The binder, an antibody Fv, covers a surface of helices and loops on an RES domain-containing protein from Mycobacteriaceae, where acidic side chains lie among aromatic and aliphatic ones. All structures and binding outcomes here are computed predictions, not measurements.

Target: MRREPWWISGLHIDTAGSYSYDGQLTAEQFSTACGHVGRNDAPKLLHDLWLAGAVDLSAYPGAVAEVWSLCEFPADAIDVWVDLFTEAGYTHNTAPAERPAHPVTVYRGCHPERRFGMSWTADHEQARWFAARNLGGGVGNVYKVTAQPGWLLAYIGDKVRGESEYVIDPAHLSDSVVART

Starting binder: VH: DVQLQESGPSLVKPSQTLSLTCSVTGDKIGSQRWSWIRKFPGNRLEYMGYVKSETDTVYNPSLKSRISITRDTSKNQYYLDLNSVTTEDTATYYCANLSRNYWGQGTLVTVSA VL: DIVLTQSPATLSVTPGNSVSLSCRASQSVEFLLHWYQQKSHESPRLLIKYALKLVSGIPSRFSGSGSGTDFTLSINSVETEDFGMYFCQQSKSTLVTFGGGTKLEIK

In silico complex, binder last:
């Protein structure tokens, strides 16, 4: 049996937890739905509605970056994320934008086996913090890449919190371009 | 404009090792899943496995310890080694990257005495 | 292992008629199910990604439906170039699997 959440008319949730919507959500409606379903379920909300045509990534390309920024551990389904970002086009803080004109130097603090991930920061010290925090009894490493503009899927920054994340298509990452610092 | 090209012998004798090379041009092989897939004469497809890194390799359990998939990033190539072949290993072998929808043309390998 | 069962094994059809091909997964693959066509002496051709998404350059007579364990590929008004093998493939597991295939042939 489907139910309709009280906070968005026309949004339905079936017994398997799958989302549907009659028509297309506005950017405000989608953002409101993400806030209500929470960070753990926002990717499922995006996937379900995207496949049903209820979120038009050409009309709201920022939806992908918005959901990405809510996720704590978005490592699963990397191929789906790359496809979503690619369909949405490059965004800067959820707005359509052109990629940087020049390569950008970015860092990732992580365990070595995760060095070819999608989330990178322009803030070297933030990467050091992640490297130190992510390993209990051991120490992670900081990795560096000079990312070409065409590798970049999105920029997500927050001037207040000092965030400066670039999302990179991992298809371009290898040991020939990723260096340990 | 990414291209994958299989190369290797077209005829292998039973009990030998089948060795194939996939040469990738137009992109670097990077941290992606580079796969081998084969098609048997009856038109059945079998996923053989992938290599992504030295520590991230998955093989089809049906091939057990007979299979090895490796890569050489400096040559931008990856490889299939299938040991102890029999006539049932006769198939068309494809290199592929499924997430990017890259496929080689395929190479027919016949295992015959 | 996630087993994909395709039915029917062979489907005979007169050009101009419509057909549906079934793929059933042994466990939920969510929407991570893809459809390929393979003609003799060719590499597999991706038709549908993520159960529902038509790949760029594929004719609109192809469509996909389903989620979880039950999936369908539909071809509206089959053309002579559509004859060949059709495979489903799941990407839920790192061990990718293919269905056994459905042969589409002229009646």
């Amino acid at each position: 049996m489907r139910r309709e959440p009280w906070w968005i008319s026309g949004l339905h949730i079936d017994t398997a937890g799958s989302y549907s919507y009659d028509g297309q959500l506005t950017a405000e409606q989608f953002s409101t739905a993400c806030g209500h379903v929470g960070r753990n379920d926002a990717p499922k909300l995006l996937h379900d509605l995207w496949l049903a045509g209820a979120v038009d990534l050409s009309a709201y390309p920022g939806a992908v970056a918005e959901v990405w920024s809510l996720c704590e551990f978005p490592a699963d389904a990397i191929d789906v994320w790359v496809d979503l970002f690619t369909e949405a086009g490059y965004t800067h803080n959820t707005a359509p934008a052109e990629r940087p004109a020049h390569p950008v130097t970015v860092y990732r603090g992580c365990h070595p086996e995760r060095r070819f991930g999608m989330s990178w920061t322009a803030d070297h010290e933030q990467a050091r913090w992640f490297a130190a925090r992510n390993l209990g009894g051991g120490v992670g490493n900081v990795y560096k890449v000079t990312a070409q503009p065409g590798w970049l899927l999105a920029y997500i920054g927050d001037k207040v919190r000092g965030e400066s994340e670039y999302v990179i298509d991992p298809a371009h990452l290898s040991d020939s371009v990723v260096a340990r610092t | 404009d990414v291209q994958l090209q299989e190369s290797g012998p077209s005829l292998v004798k039973p009990s030998q090792t089948l060795s194939l090379t996939c040469s990738v041009t137009g992109d670097k092989i990077g941290s992606q899943r580079w796969s081998w897939i084969r098609k048997f004469p009856g038109n059945r497809l079998e996923y053989m496995g992938y290599v992504k890194s030295e520590t991230d390799t998955v093989y089809n359990p049906s091939l057990k310890s007979r299979i090895s998939i490796t890569r050489d990033t400096s040559k931008n190539q990856y490889y299939l080694d299938l040991n102890s072949v029999t006539t049932e290993d006769t198939a068309t072998y494809y290199c592929a990257n499924l997430s990017r929808n890259y496929w080689g043309q395929g190479t027919l390998v016949t295992v015959s005495a | 292992d996630i087993v994909l069962t395709q039915s029917p094994a062979t489907l005979s059809v007169t050009p101009g008629n419509s057909v549906s091909l079934s793929c059933r997964a042994s466990q939920s693959v969510e929407f991570l199910l893809h459809w390929y066509q393979q003609k003799s002496h060719e590499s597999p051709r991706l038709l549908i990604k993520y159960a529902l998404k038509l790949v760029s350059g594929i004719p609109s007579r192809f469509s996909g439906s389903g989620s979880g364990t039950d999936f369908t590929l539909s071809i509206n008004s089959v053309e002579t170039e559509d004859f060949g093998m059709y495979f489903c493939q799941q990407s839920k597991s790192t061990l990718v699997t293919f269905g056994g295939g459905t042969k589409l042939e002229i009646k």

Residues are numbered sequentially along each chain, not by an antibody numbering scheme. The starting binder is the current lead until a variant improves on it.

## Step 1

Heavy-chain K28, in CDR-H1, only grazes target A171 and S176, and heavy-chain V58, in CDR-H2, has no steady target contact. How does K28I+V58F alter the way the binder recognises the target?

Prediction: Recognition worsens sharply. The variant has no reliable pose, and such sparse original contacts do not explain the loss. Both edits are dropped.

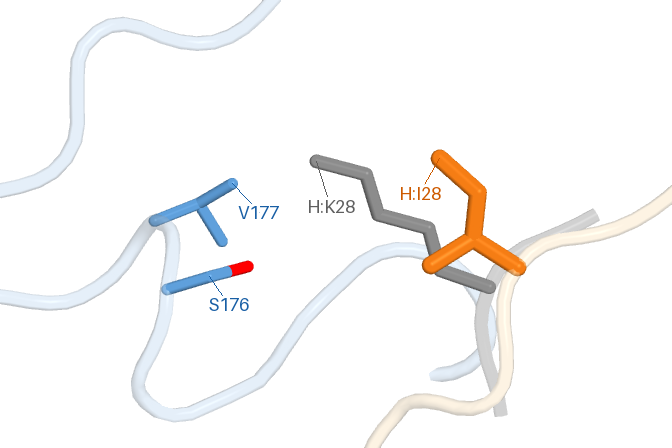
Heavy-chain K28I, overlaid on the lead's pose near target S176 and V177, with the old side chain gray, the new one orange and target residues blue. The close-ups each come from a single predicted structure, whose polar contacts are dashed; a bond that most other predictions lack is treated as absent in the text.

## Step 2

Like heavy-chain V58, light-chain T94 in CDR-L3 makes no lasting contact with the target. Does heavy-chain V58F + light-chain T94D strengthen the binder's hold?

Prediction: No, binding gets much weaker, and the binder cannot be placed with confidence. The contacts offer no reason, and the lead stands.

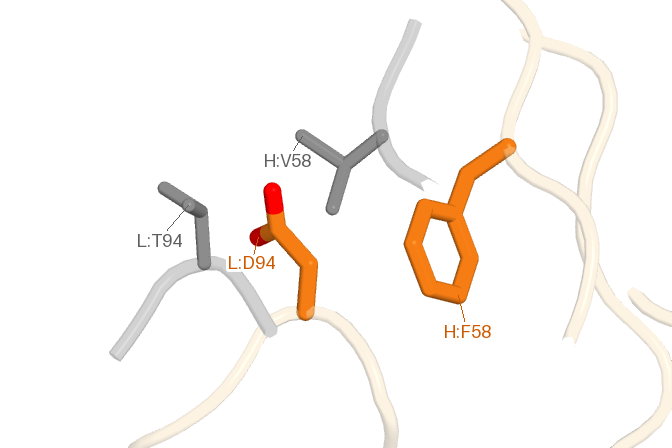
Light-chain T94D and heavy-chain V58F, with no target residue close enough to draw.

## Step 3

Is binding lower or higher after light-chain T94D alone, which puts a negative charge at that non-contacting position?

Prediction: Much lower, again without a dependable pose. T94D is therefore enough to cause a loss like that of step 2, and it is discarded. Aspartate may disturb the loop or be repelled by the acidic target surface, though no contact shows this.

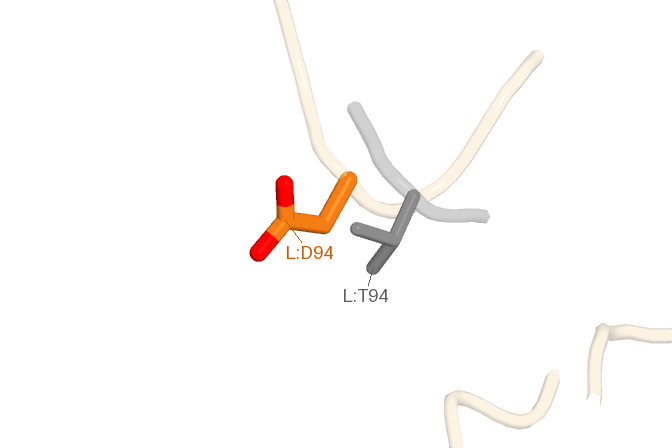
Light-chain T94D, with no target residue within drawing range.

## Step 4

Heavy-chain S31, in CDR-H1, rests on target F116 and hydrogen-bonds to the backbone of P170 and L173. Light-chain Y50, in CDR-L2, lies against target W50, V80 and D83, hydrogen-bonding to D83 and the D79 backbone. If heavy-chain S31I + light-chain Y50V were made, would binding suffer?

Prediction: Yes, badly, and no clear pose emerges. Valine has neither tyrosine's broad ring nor its hydroxyl, a plausible cause, although this pair cannot separate the two edits. Neither is kept.

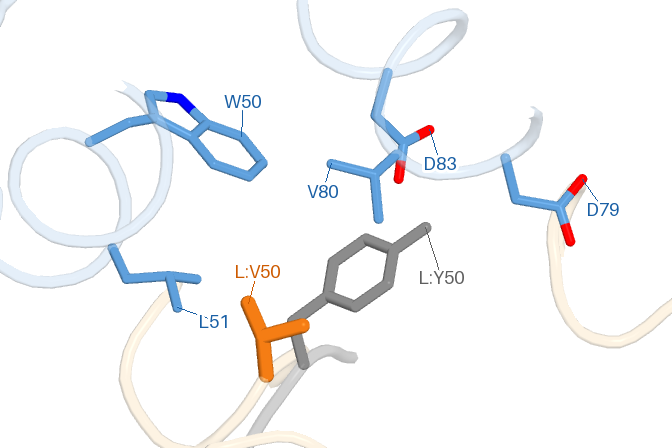
Light-chain Y50V beside target W50, L51, D79, V80 and D83.

## Step 5

Light-chain L52, in CDR-L2, leans on target L51. Is the L52K variant a gain or a loss for binding?

Prediction: Seemingly a large gain, and L52K enters the current lead. Lysine still touches target L51, as its long hydrocarbon stem allows. No new salt bridge appears, so the contacts leave the gain unexplained, but a positive charge may suit this acidic surface at longer range.

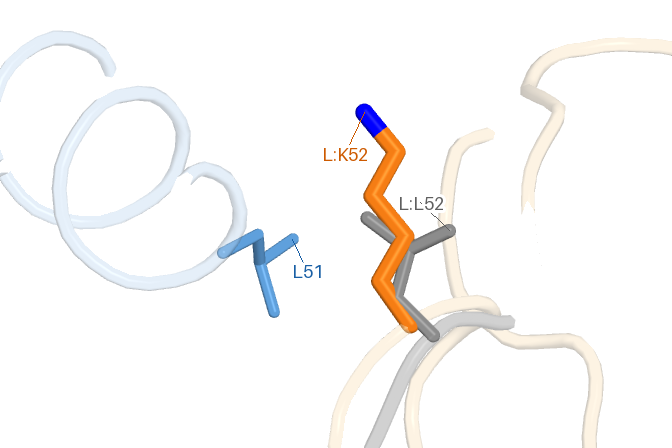
Light-chain L52K next to target L51.

## Step 6

In the current lead, heavy-chain S31 touches target F116 and pairs backbone to backbone with L173. Light-chain K53, in CDR-L2, lies across target W50 and L51 and forms a salt bridge with E87. How does heavy-chain S31W + light-chain K53Y alter recognition?

Prediction: Recognition worsens greatly, leaving the pose uncertain. Tyrosine cannot form the salt bridge, and tryptophan may crowd the target loop. Either could be responsible, and both are set aside.

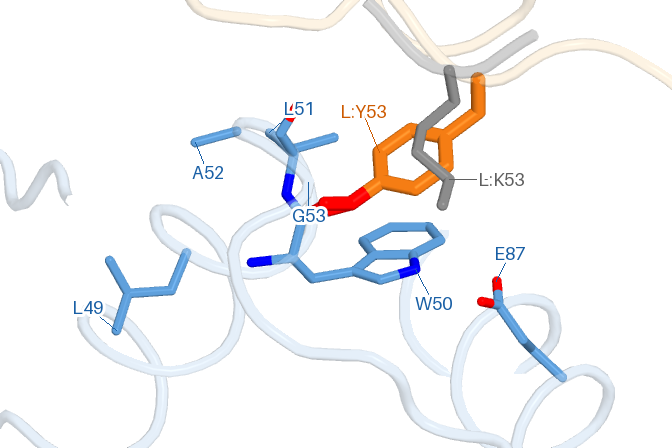
Light-chain K53Y with target W50, L51 and E87 among its neighbours.

## Step 7

Next to heavy-chain S31 and its contacts with target F116 and L173, heavy-chain Q32 touches target A171 and hydrogen-bonds to its backbone. Does S31I+Q32W strengthen the binder's hold?

Prediction: No, binding stays roughly where it was, so the lead is retained. Isoleucine keeps the F116 contact and the L173 bond, which needs only backbone atoms. Tryptophan loses the hydrogen bond but touches both A171 and D79, perhaps an even trade. That S31I is tolerated here points toward light-chain Y50V as the trouble in step 4.

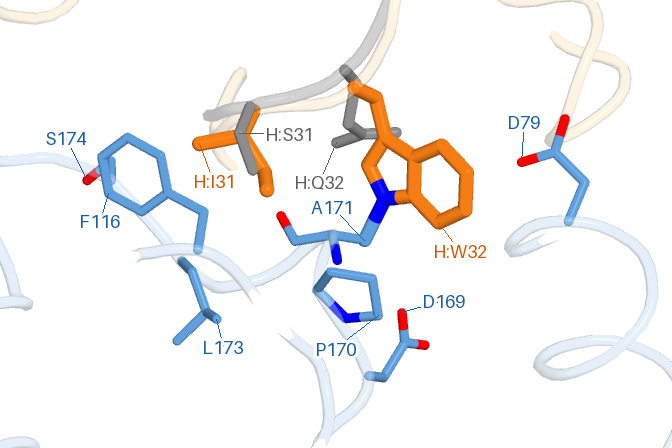
Heavy-chain S31I+Q32W near target D79, F116, A171 and L173.

## Step 8

Light-chain Y50 now contacts target W50, L51, V80 and D83 and keeps its hydrogen bonds to D79 and D83, while heavy-chain S31 sits against target F116 and L173. Is binding lower or higher after heavy-chain S31E + light-chain Y50R?

Prediction: Far lower, with no trustworthy pose, so the lead is unchanged. Arginine could in principle pair with D83, but probably fits the hydrophobic patch less well than tyrosine. Glutamate, adding negative charge near an acidic surface, may share the blame.

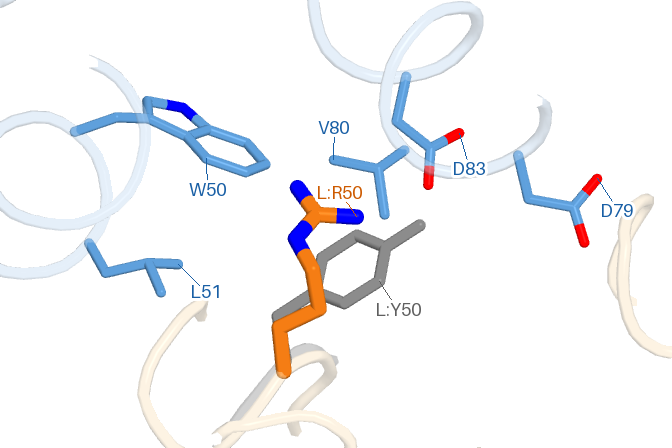
Light-chain Y50R, overlaid on the lead's pose beside target W50, L51, D79, V80 and D83.

## Step 9

Light-chain F31, in CDR-L1, nestles against target H47, L51 and V80, sharing the last two with light-chain Y50. If F31R+Y50L were made, would binding suffer?

Prediction: Yes, severely, and the binder finds no convincing placement. Two aromatic rings leave the same patch, which likely strips away much of its packing, though their separate shares are unknown. The pair is dropped.

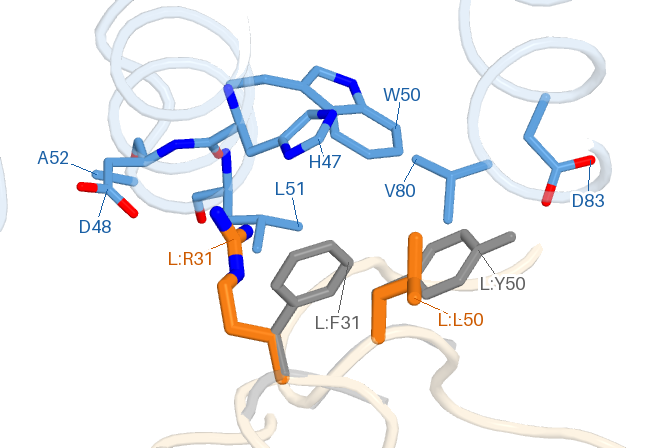
Light-chain F31R+Y50L, overlaid on the lead's pose near target H47, W50, L51, V80 and D83.

## Step 10

Light-chain F31L keeps a hydrophobic side chain facing target H47, L51 and V80. Would you call this variant a gain or a loss?

Prediction: Seemingly a heavy loss, with the pose in doubt, so F31 stays. Hydrophobic character alone appears insufficient: the smaller, branched leucine probably cannot fill the space as a flat ring does.

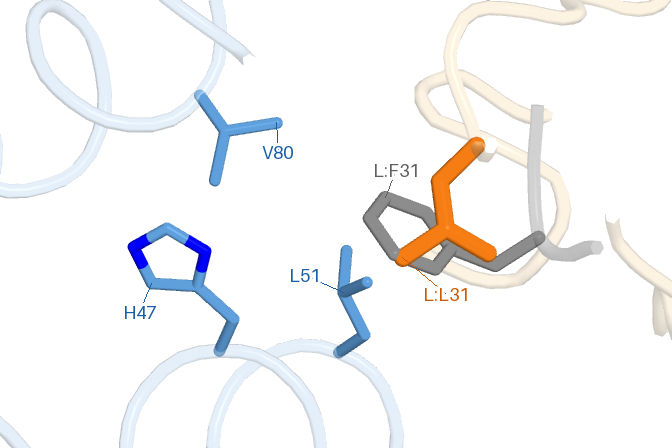
Light-chain F31L facing target H47, L51 and V80.

## Step 11

Light-chain K52 touches target L51, whereas light-chain V55, also in CDR-L2, has no steady partner on the target. How does K52L+V55Q alter recognition?

Prediction: Recognition worsens markedly, and the lead keeps K52 and V55. Leucine still meets L51 and glutamine makes no stable contact. Undoing the edit from step 5 is the likeliest cause, although V55Q may contribute.

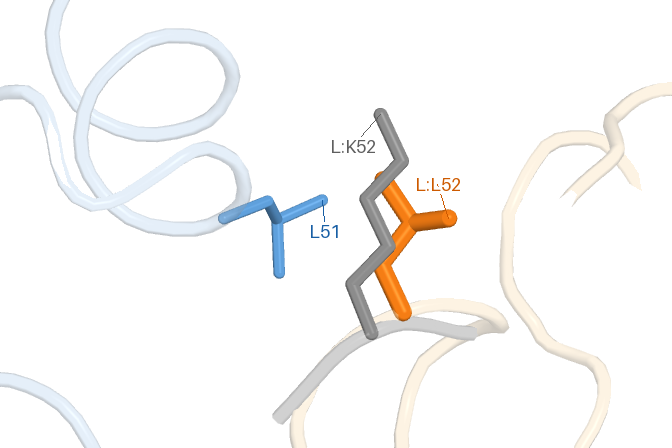
Light-chain K52L beside target L51.

## Step 12

Heavy-chain S99, in CDR-H3, hydrogen-bonds to target D79, and light-chain K49, a framework residue, forms a salt bridge with target D83. Does heavy-chain S99R + light-chain K49H strengthen the binder's hold?

Prediction: No, binding gets much weaker, and neither edit is kept. Arginine gains a salt bridge with D79 and touches V82, but the shorter, mostly neutral histidine scarcely reaches D83. The new charge pair may not repay the lost one, or arginine's bulk may carry its own cost.

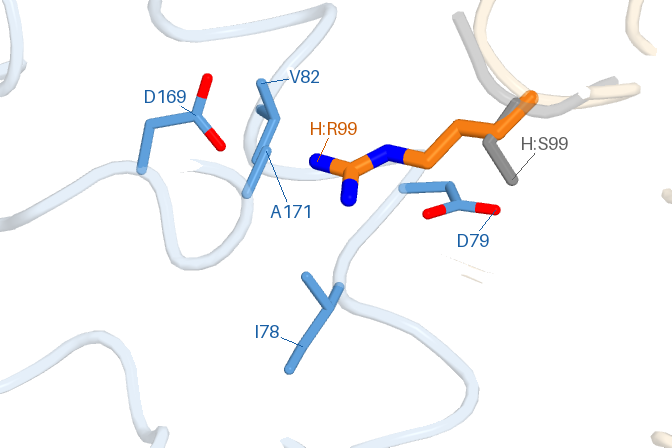
Heavy-chain S99R near target D79, V82, D169 and A171.

## Step 13

In CDR-H1, heavy-chain K28 just brushes target A171, and heavy-chain I29 has no steady target contact. Is binding lower or higher after K28I+I29L?

Prediction: Higher, and both edits join the current lead. I28 settles against target H172, while L29 lightly touches S174. A compact hydrophobic side chain may suit the histidine ring, and leucine may adjust the loop, so neither earns sole credit. K28I also featured in the loss at step 1, suggesting that its context matters or that heavy-chain V58F was at fault there.

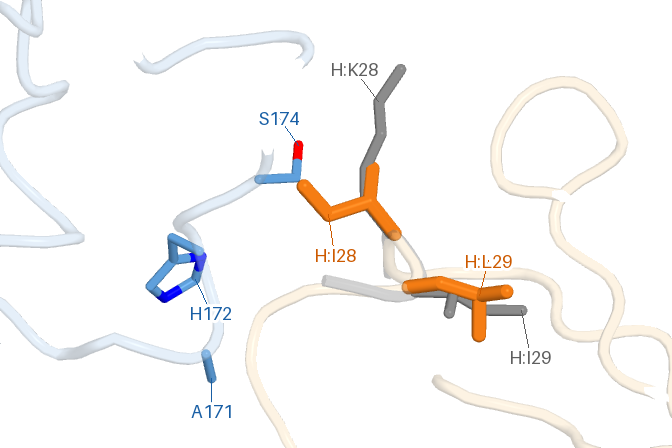
Heavy-chain K28I+I29L near target A171, H172 and S174.

## Step 14

Light-chain F31Y adds a hydroxyl to the ring that contacts target H47, L51 and V80. If this edit were made, would binding suffer?

Prediction: Yes, though less than with leucine, and F31 is retained. Tyrosine hydrogen-bonds to H47 and still touches H47 and L51, but loses V80. Accommodating the hydroxyl may shift the ring, costing more in packing than the bond returns.

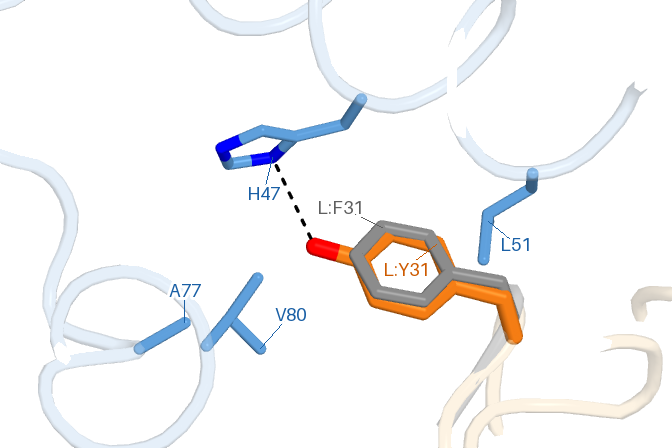
Light-chain F31Y among target H47, L51, A77 and V80.

## Step 15

Heavy-chain S31 still contacts target F116 and L173, and light-chain K53 spans target W50 and L51 to pair with E87. Is heavy-chain S31Y + light-chain K53Q a gain or a loss?

Prediction: Seemingly a large loss, so the lead stands. Tyrosine preserves serine's contacts, while glutamine keeps W50, loses L51 and offers E87 only a hydrogen bond. The missing charge is a likely cause, consistent with step 6, but both steps also put a bulky ring at heavy-chain position 31.

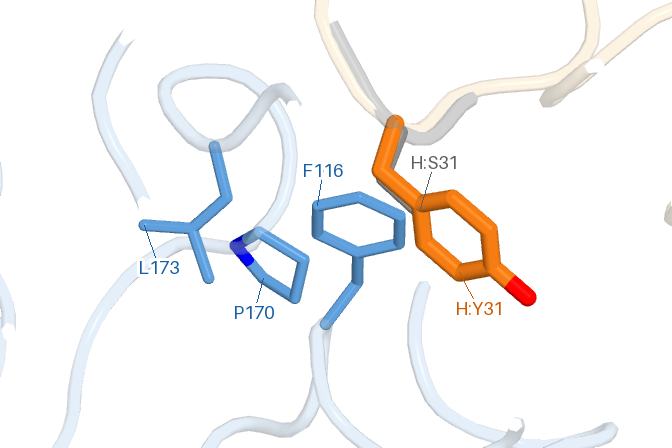
Heavy-chain S31Y beside target F116, P170 and L173.

## What the target wants

The best design carries light-chain L52K and heavy-chain K28I+I29L. It is predicted to bind far better than the starting binder, with a confidently modelled interface.

Final binder: VH: DVQLQESGPSLVKPSQTLSLTCSVTGDILGSQRWSWIRKFPGNRLEYMGYVKSETDTVYNPSLKSRISITRDTSKNQYYLDLNSVTTEDTATYYCANLSRNYWGQGTLVTVSA VL: DIVLTQSPATLSVTPGNSVSLSCRASQSVEFLLHWYQQKSHESPRLLIKYAKKLVSGIPSRFSGSGSGTDFTLSINSVETEDFGMYFCQQSKSTLVTFGGGTKLEIK

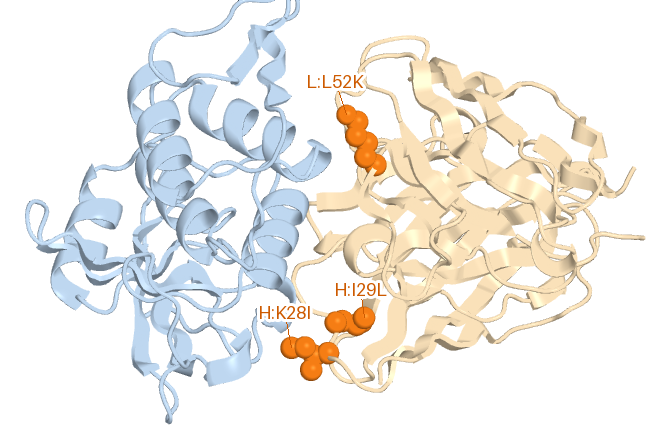
The whole final complex, with the target pale blue, the binder pale orange and side chains that differ from the start as orange spheres.

The predictions favor aromatic packing bordered by positive charge. Light-chain F31 and Y50 cover target H47, W50, L51 and V80, with phenylalanine preferred at 31 and tyrosine at 50 also hydrogen-bonding to D83. Light-chain K49 and K53 pair with target D83 and E87, and lysine outperforms leucine at light-chain 52. The case for Y50, K49 and K53 rests on their contacts and on paired edits.

On the heavy chain, the predictions favor I28 against target H172, together with L29. S31 supplies a backbone bond to target L173, Q32 meets A171, and S99 hydrogen-bonds to D79, while the unedited R100 forms a salt bridge with D169.

They argue against replacing either light-chain ring, removing those lysines or placing aspartate at light-chain 94. A new hydrogen bond or salt bridge is no assurance of better predicted binding when an existing contact is lost along the way.